Reshaping a nanobody against a Paenibacillus KTSC domain protein

A phenylalanine on a helix was the landmark of the modelled binding site on the target, a KTSC domain-containing protein from Paenibacillus. An isoleucine and a leucine extended this hydrophobic patch, with acidic residues at one end and a tyrosine-bearing strand alongside. All structures and effects described here were computed by structure prediction, and none was measured.

Target sequence: MKSNKKHTLTEDIHFFTAGLSGSLIIVWQEDPAGVYCEVGRGYVEAYTNKYVRVRNLQSGTKSLYSRDMTMFQTD

Starting nanobody: EVQLVESGGGLVQPGRSLTLSCAASGFNVKSAPMGWYRQAPGKQRELVAAIGRTSIIYADSVKGRFTISRDNAKNSIYLQMNSLRPEDTALYYCAANRRGQIPVYWGQGTQVTVSS

Computed backbone of the complex, before any changes:
Amino acid sequence: MKSNKKHTLTEDIHFFTAGLSGSLIIVWQEDPAGVYCEVGRGYVEAYTNKYVRVRNLQSGTKSLYSRDMTMFQTD
Amino acid sequence: EVQLVESGGGLVQPGRSLTLSCAASGFNVKSAPMGWYRQAPGKQRELVAAIGRTSIIYADSVKGRFTISRDNAKNSIYLQMNSLRPEDTALYYCAANRRGQIPVYWGQGTQVTVSS
């Protein structure tokens, strides 16, 4: 459910355009209580049909997030 | 080797139409997201339109005027540009990203100039 102005990235086209635009994305996953919590933020480096690789904003480390379990938003 | 070749740019009067083409080789256009970007002098390159397997994205500034499409038989994408304005003047680039690949492929661009 969305009521804010941020774009949620759900399809290959979203990751394609976010990567090209250098858009900062915020990465969310549910905690055990079902509440979405920020688990990362950075830039889309690569994607497949199942995963997105994100380069962390500050550290430059790379994390691989499952698209099934993860919500990605532009900042 | 992936190549993208744009064509169809030119000088047109405001309110007229142009169709841009991007012919791809080295991959199938139906299998990857593709898009049109543009860059005006002194400005950053910006998204115009993108096309995926089932979805299309347009920049707010072109919605209702531009239409992106794909022709799998010609391995090409197109940008139909209607109701052109002077602010649409830019070098227009085709871009593609093969799934799972870091390198984005860009064409060399085709110039669109809208003026009296």
């Amino acid at each position: 459910m969305k009521s804010n102005k941020k774009h949620t990235l759900t399809e290959d086209i979203h990751f394609f355009t976010a990567g090209l635009s250098g858009s900062l994305i915020i990465v969310w996953q549910e905690d055990p209580a079902g509440v979405y919590c920020e688990v990362g933020r950075g830039y889309v480096e690569a994607y497949t049909n199942k995963y997105v690789r994100v380069r962390n904003l500050q550290s430059g480390t790379k994390s691989l997030y499952s698209r099934d379990m993860t919500m990605f938003q532009t900042d | 080797e992936v190549q993208l070749v744009e064509s169809g740019g030119g000088l047109v009067q405001p309110g007229r139409s142009l169709t841009l083409s991007c012919a791809a080789s080295g991959f199938n256009v139906k299998s990857a997201p593709m898009g049109w970007y543009r860059q005006a002098p002194g400005k950053q390159r910006e998204l115009v339109a993108a096309i995926g397997r089932t979805s299309i994205i347009y920049a707010d500034s072109v919605k209702g005027r531009f239409t992106i499409s794909r022709d799998n038989a010609k391995n090409s994408i197109y940008l139909q540009m209607n109701s052109l304005r002077p602010e649409d003047t830019a070098l227009y680039y085709c871009a593609a990203n093969r799934r799972g690949q870091i390198p984005v492929y860009w064409g060399q661009g085709t110039q669109v100039t809208v003026s009296s």

Numbering runs sequentially along each chain and follows no antibody scheme. Each trial changed the binder's parent sequence, meaning the best design up to that point.

The first trial changed Gly52 to Ser in CDR2 and Asn97 to Gln in CDR3. Gly52 had grazed the target's Ile13, while Asn97 had rested on the target's Phe16 and hydrogen-bonded to its Tyr47. Introducing the pair greatly raised predicted affinity, and both were carried forward. Ser52 now sat against Ile13, and Gln97 kept Phe16 while bonding to the backbone of the target's Glu45. The binder's Tyr37 also gained hydrogen bonds to the target's Thr17 and Ser21. Slightly longer side chains probably closed gaps, though neither change was tested alone.

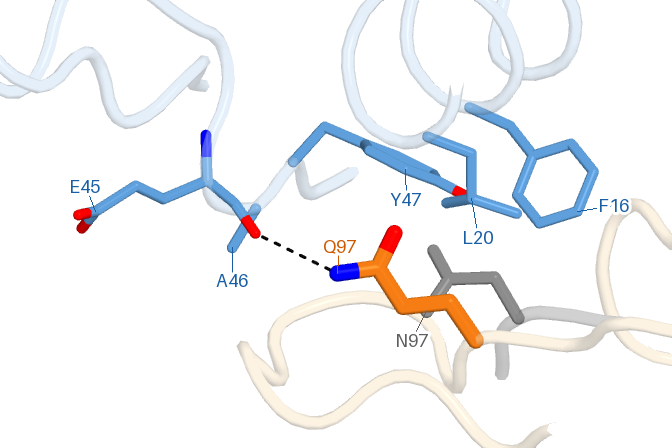
Asn97 to Gln, with the old side chain gray, the new one orange, and target residues including Phe16, Glu45 and Tyr47 blue. Throughout, dashed lines are the polar contacts of just the one model drawn; the text counts only contacts that most of the models share.

The second trial changed Pro33 to Ala and Ser55 to Leu. Pro33 had touched the target's Asp12, Ile13 and Phe16, and Ser55 had hydrogen-bonded to its Glu11 while touching Ile13. As modelled, the pair appeared to impair binding. Ala33 kept only Phe16, Leu55 lay against Glu11 and Ile13, and the binder's Tyr37 lost its hydrogen bonds. Leucine cannot bond to a carboxylate as a hydroxyl does, which may have contributed.

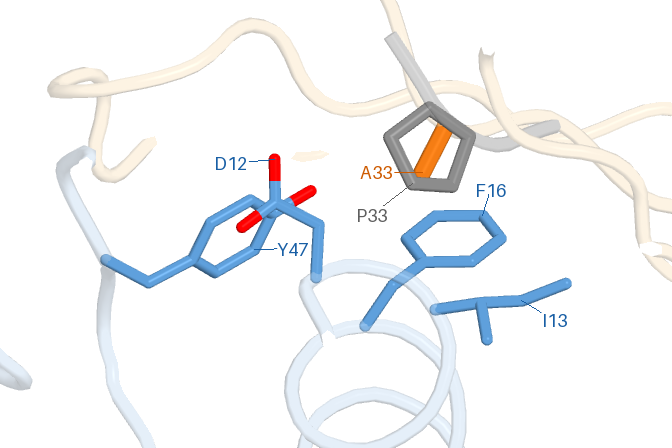
Pro33 to Ala beside the target's Asp12, Ile13 and Phe16.

The third trial changed Pro33 to Lys and Ala50 to Tyr, where both old residues had contacted the target's Ile13 and Phe16. This binder was predicted to engage far less tightly than the parent sequence. It could not be placed reliably, plausibly because the space against the helix was too small for such large side chains.

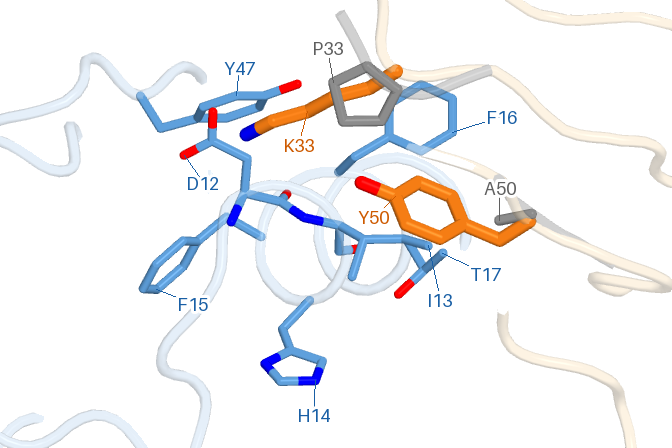
Pro33 to Lys and Ala50 to Tyr, laid onto the parent's pose near the target's Ile13 and Phe16.

The fourth trial changed Met34 to Leu and Ala96 to Val, both at the fringe of the target's Phe16. In this binder, the changes did not appreciably alter predicted binding, and they were not kept. Both new residues remained marginal to the interface, which probably explained the tolerance.

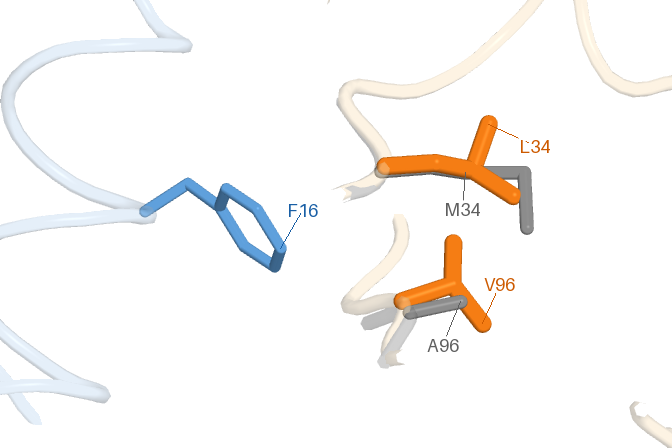
Met34 to Leu and Ala96 to Val near the target's Phe16.

The fifth trial changed Ser55, partner of the target's Glu11, to Arg, and Ala96, close to its Phe16, to Ser. Introducing them lowered predicted affinity. Arg55 formed a salt bridge with Glu11, but the binder's Ala50 left Phe16 and its Tyr37 lost the bond to the target's Ser21. The new charge pair may have come at the cost of a poorer fit along the helix.

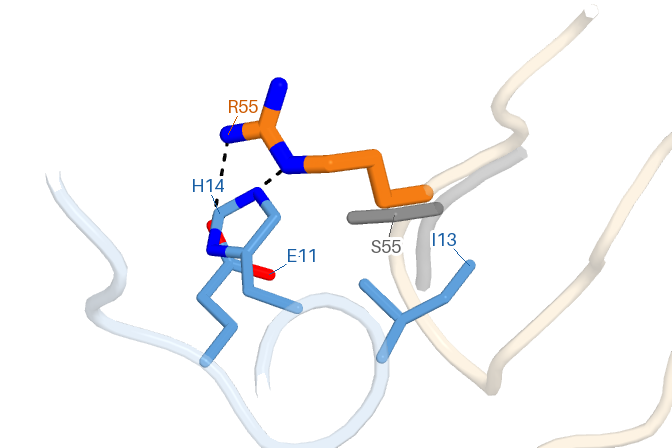
Ser55 to Arg beside the target's Glu11, Ile13 and His14.

The sixth trial changed Ile57 to Glu and Arg99 to Lys. Ile57 had leaned on the target's Ile13, and Arg99 had formed a salt bridge with its Asp12 and touched its Thr48. Modelled binding appeared essentially unaffected, so the parent sequence stayed. Glu57 kept Ile13 and bonded to the target's Thr17, while Lys99 kept the salt bridge and bonded to the target's Asn49. Each replacement seemed to preserve the old residue's main role.

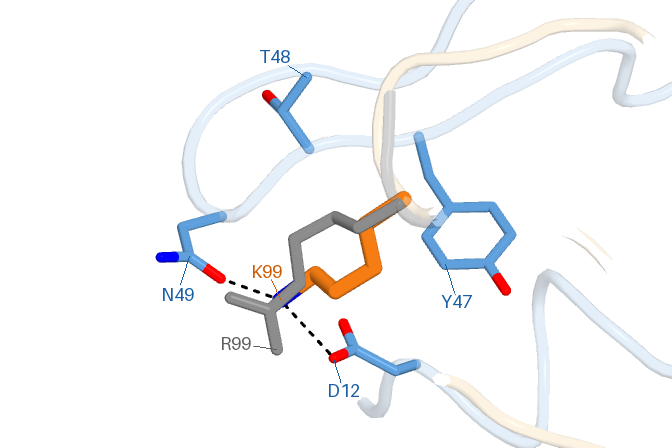
Arg99 to Lys beside the target's Asp12, Tyr47 and Asn49.

The seventh trial changed Ala95 to Tyr and Arg99 to Gln. Ala95 had just reached the target's Phe16 and Leu20, and Arg99 had paired with its Asp12. The variant was expected to bind much less tightly than the parent sequence. No dependable pose emerged. Crowding by the tyrosine, loss of the positive charge, or both could have been responsible.

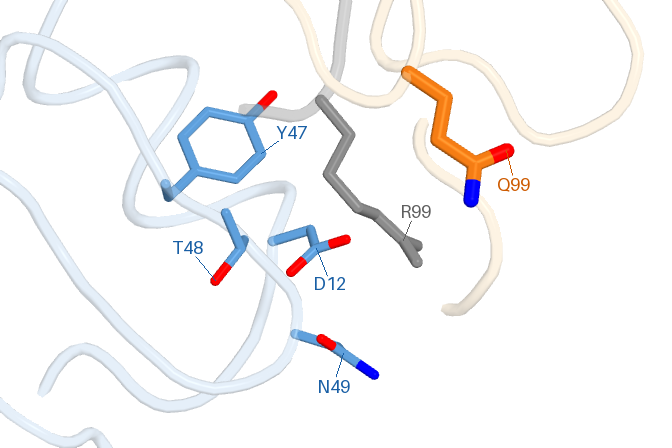
Arg99 to Gln, laid onto the parent's pose near the target's Asp12 and Thr48.

The eighth trial changed Met34 to Leu, Ser55 to Val and Gly100 to Gln. On the target, Met34 had skimmed Phe16, Ser55 had bonded to Glu11, and Gly100 had paired backbone to backbone with Tyr47. Together the changes reduced predicted binding. Gln100 kept the backbone bond, but Val55 lost Glu11 and the binder's Tyr37 lost its hydrogen bonds. Removing the serine was again a plausible cause.

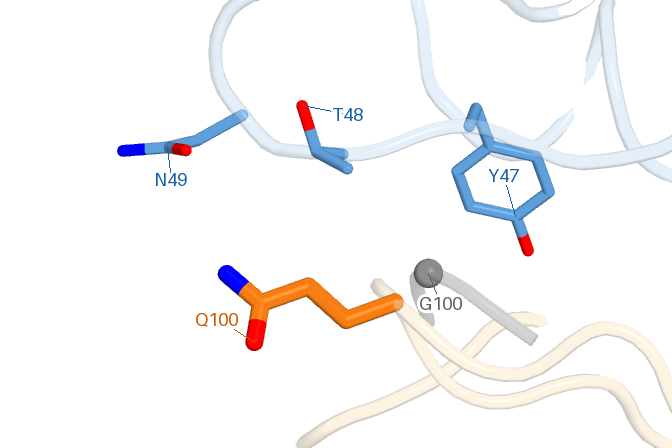
Gly100 to Gln beside the target's Tyr47, Thr48 and Asn49.

The ninth trial changed Gly35 to Tyr, Ile57 to Thr and Gly100 to Asp. The old residues had, respectively, brushed the target's Phe16, pressed on its Ile13 and bonded to its Tyr47. Introducing the set sharply lowered predicted affinity. The binder's placement became uncertain, perhaps because a ring at position 35 occupied space that Phe16 needed.

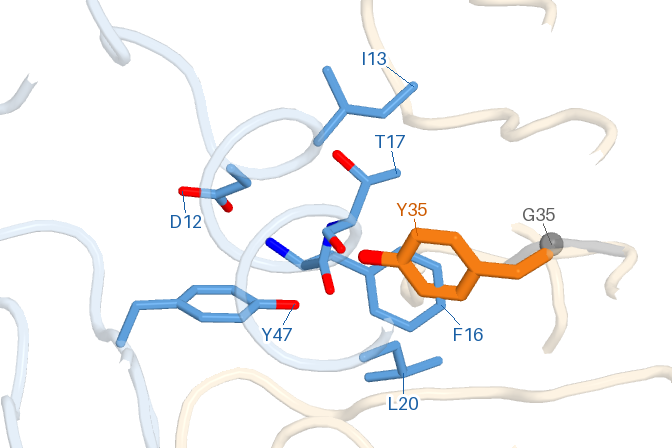
Gly35 to Tyr, laid onto the parent's pose near the target's Phe16, Thr17 and Leu20.

The tenth trial changed Lys30 to Ser, Gln101 to Gly and Ile102 to Pro. Lys30 had made no lasting contact, Gln101 had grazed the target's Glu45 and Ala46, and Ile102 had rested on its Arg53. Modelled binding appeared about the same, and the changes were dropped. Gly101 and Pro102 touched the target only lightly, suggesting that the old side chains had contributed little.

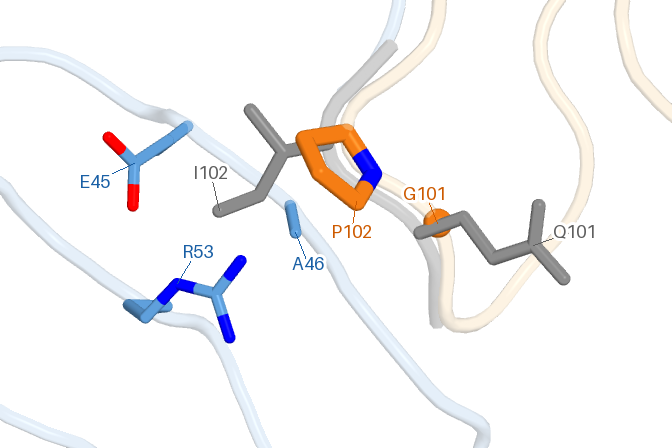
Ile102 to Pro and Gln101 to Gly near the target's Glu45, Ala46 and Arg53.

The eleventh trial changed Pro33 to Ala, Ser52 to Thr and Ile102 to Val. On the target, Pro33 had touched Asp12, Ile13 and Phe16, Ser52 had met Ile13, and Ile102 had met Arg53. This binder was predicted to engage more tightly than the parent sequence and replaced it. Ala33 kept Phe16, Thr52 kept Ile13, and Val102 added the target's Glu45. The binder's Gln97 gained contact and a hydrogen bond with the target's Tyr47, although its own Tyr37 lost its bonds. Threonine's extra methyl may have suited Ile13. The result also pointed to Leu55 as the likelier liability in the second trial.

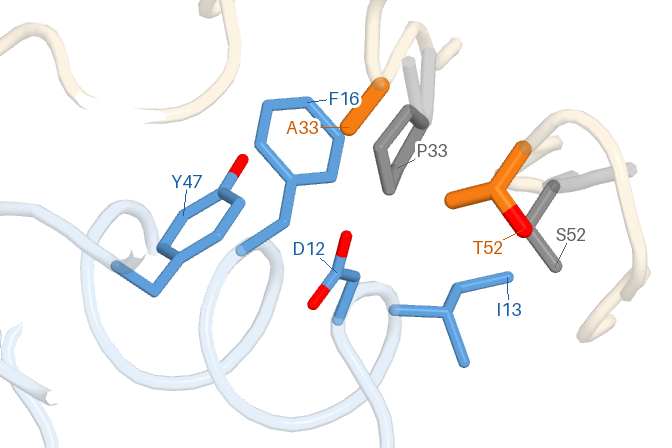
Pro33 to Ala and Ser52 to Thr beside the target's Asp12, Ile13 and Phe16.

The twelfth trial changed Ala33, which had sat against the target's Phe16, to Trp, and Ala96, which had scarcely reached it, to Val. The pair greatly reduced predicted binding and left no trustworthy pose. Since Val96 had been tolerated earlier, the bulk of tryptophan was the probable cause.

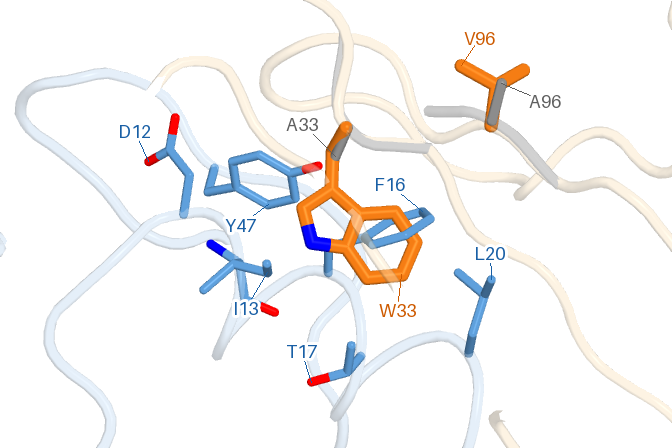
Ala33 to Trp and Ala96 to Val, laid onto the parent's pose near the target's Ile13 and Phe16.

The thirteenth trial changed Gly35 to Glu, Ser55 to Gly and Arg99 to Lys. The old residues had, respectively, bordered the target's Phe16, bonded to its Glu11 and paired with its Asp12. Introducing these changes lowered predicted affinity steeply, and the complex could not be modelled reliably. Lys99 had been tolerated before, so suspicion fell on a carboxylate beside Phe16 and on the missing serine hydroxyl.

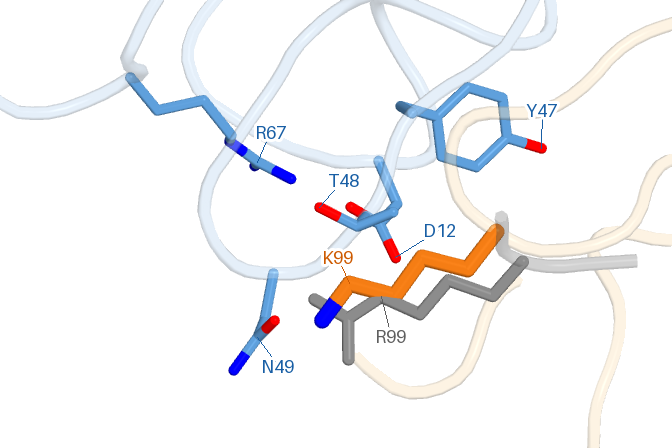
Arg99 to Lys, laid onto the parent's pose near the target's Asp12, Asn49 and Arg67.

The fourteenth trial changed Arg99 to Asn and Gly100 to Pro. Arg99 had bridged to the target's Asp12 and touched its Thr48 and Asn49, and Gly100 had bonded to the backbone of its Tyr47. As modelled, the pair appeared to impair binding severely. Asn99 made no stable contact, and Pro100 touched Tyr47 without the bond. Asparagine lacks a charge and proline lacks a backbone amide hydrogen, so either could have undermined the loop's hold.

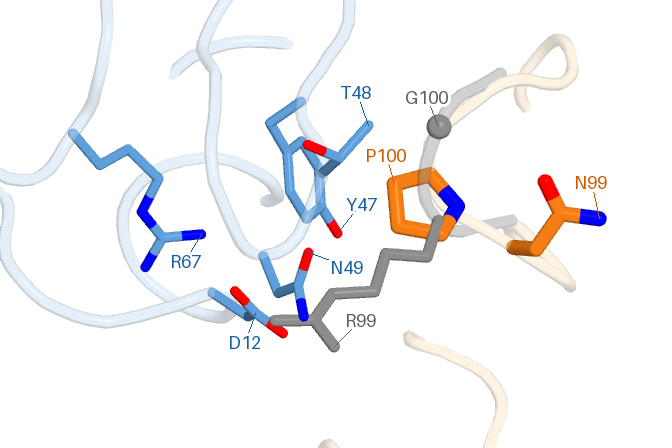
Arg99 to Asn and Gly100 to Pro near the target's Asp12, Tyr47 and Thr48.

The fifteenth trial changed Arg98 to Glu and Gln101 to Tyr. Arg98 had lacked a consistent partner, and Gln101 had only brushed the target's Glu45 and Ala46. This binder was predicted to engage more tightly than the parent sequence, and both changes were kept. Tyr101 lay across the target's Thr48, Arg53 and Leu64, while Glu98 just reached the target's Tyr47. The ring's broader coverage was the likelier reason, though the charge reversal may have helped.

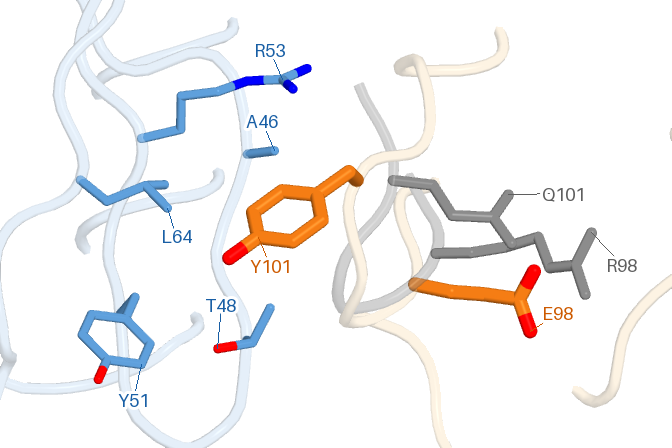
Gln101 to Tyr and Arg98 to Glu, with the target's Thr48, Arg53 and Leu64.

The sixteenth trial changed Ala33 to Pro, Glu98 to Arg and Tyr101 to Thr. On the target, Ala33 had touched Phe16, Glu98 had grazed Tyr47, and Tyr101 had covered Thr48, Arg53 and Leu64. The changes strongly reduced predicted binding. Pro33 still met Phe16, but Arg98 found no steady partner and Thr101 only skimmed the target's Ala46. This supported a role for the ring without isolating it.

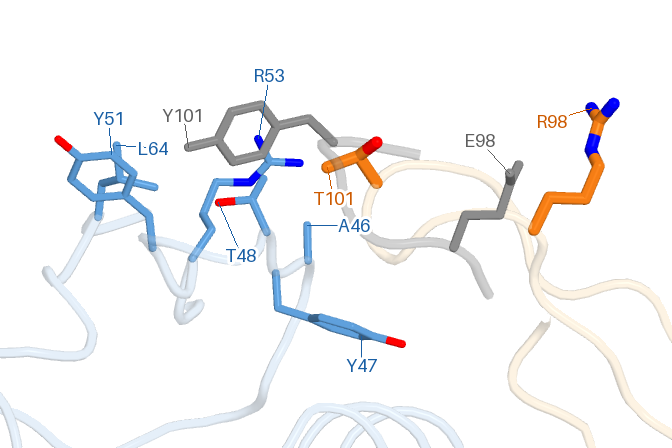
Tyr101 to Thr and Glu98 to Arg, with the target's Ala46, Thr48, Arg53 and Leu64.

The best design came from the fifteenth trial and was predicted to bind far more tightly than the starting nanobody. Overall, it carried Pro33 to Ala, Gly52 to Thr, Asn97 to Gln, Arg98 to Glu, Gln101 to Tyr and Ile102 to Val.

Final sequence: EVQLVESGGGLVQPGRSLTLSCAASGFNVKSAAMGWYRQAPGKQRELVAAITRTSIIYADSVKGRFTISRDNAKNSIYLQMNSLRPEDTALYYCAAQERGYVPVYWGQGTQVTVSS

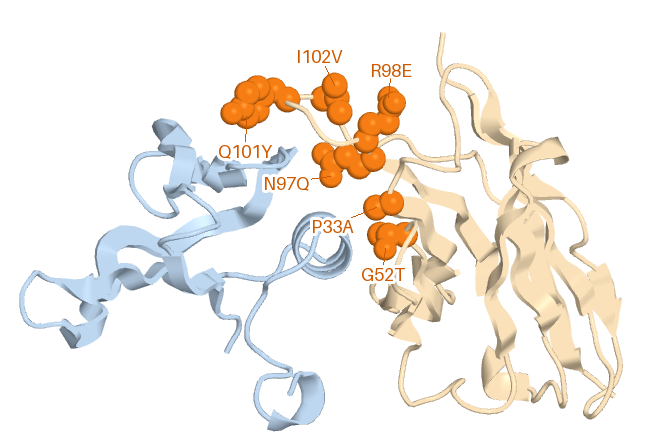
The final complex, with the target pale blue, the binder pale orange, and side chains that differ from the start as orange spheres.

The predictions favored a binder that met the target's Ile13 and Phe16 with compact side chains, namely Ala33, Ala50 and Thr52, while the binder's unchanged Tyr37, Val104 and Trp106 covered the target's Leu20. Among polar contacts, they favored serine at 55 for the target's Glu11, arginine or lysine at 99 for its Asp12, glutamine at 97 for its Glu45 backbone, and a backbone at 100 able to bond to its Tyr47. A tyrosine at 101, alongside Glu98, appeared to suit the target's Thr48, Arg53 and Leu64. With the caution that changes were always tested in groups, the predictions disfavored bulky or charged residues at binder positions 33 and 35, large rings at 50 and 95, replacement of Ser55, a neutral residue at 99, and proline at 100.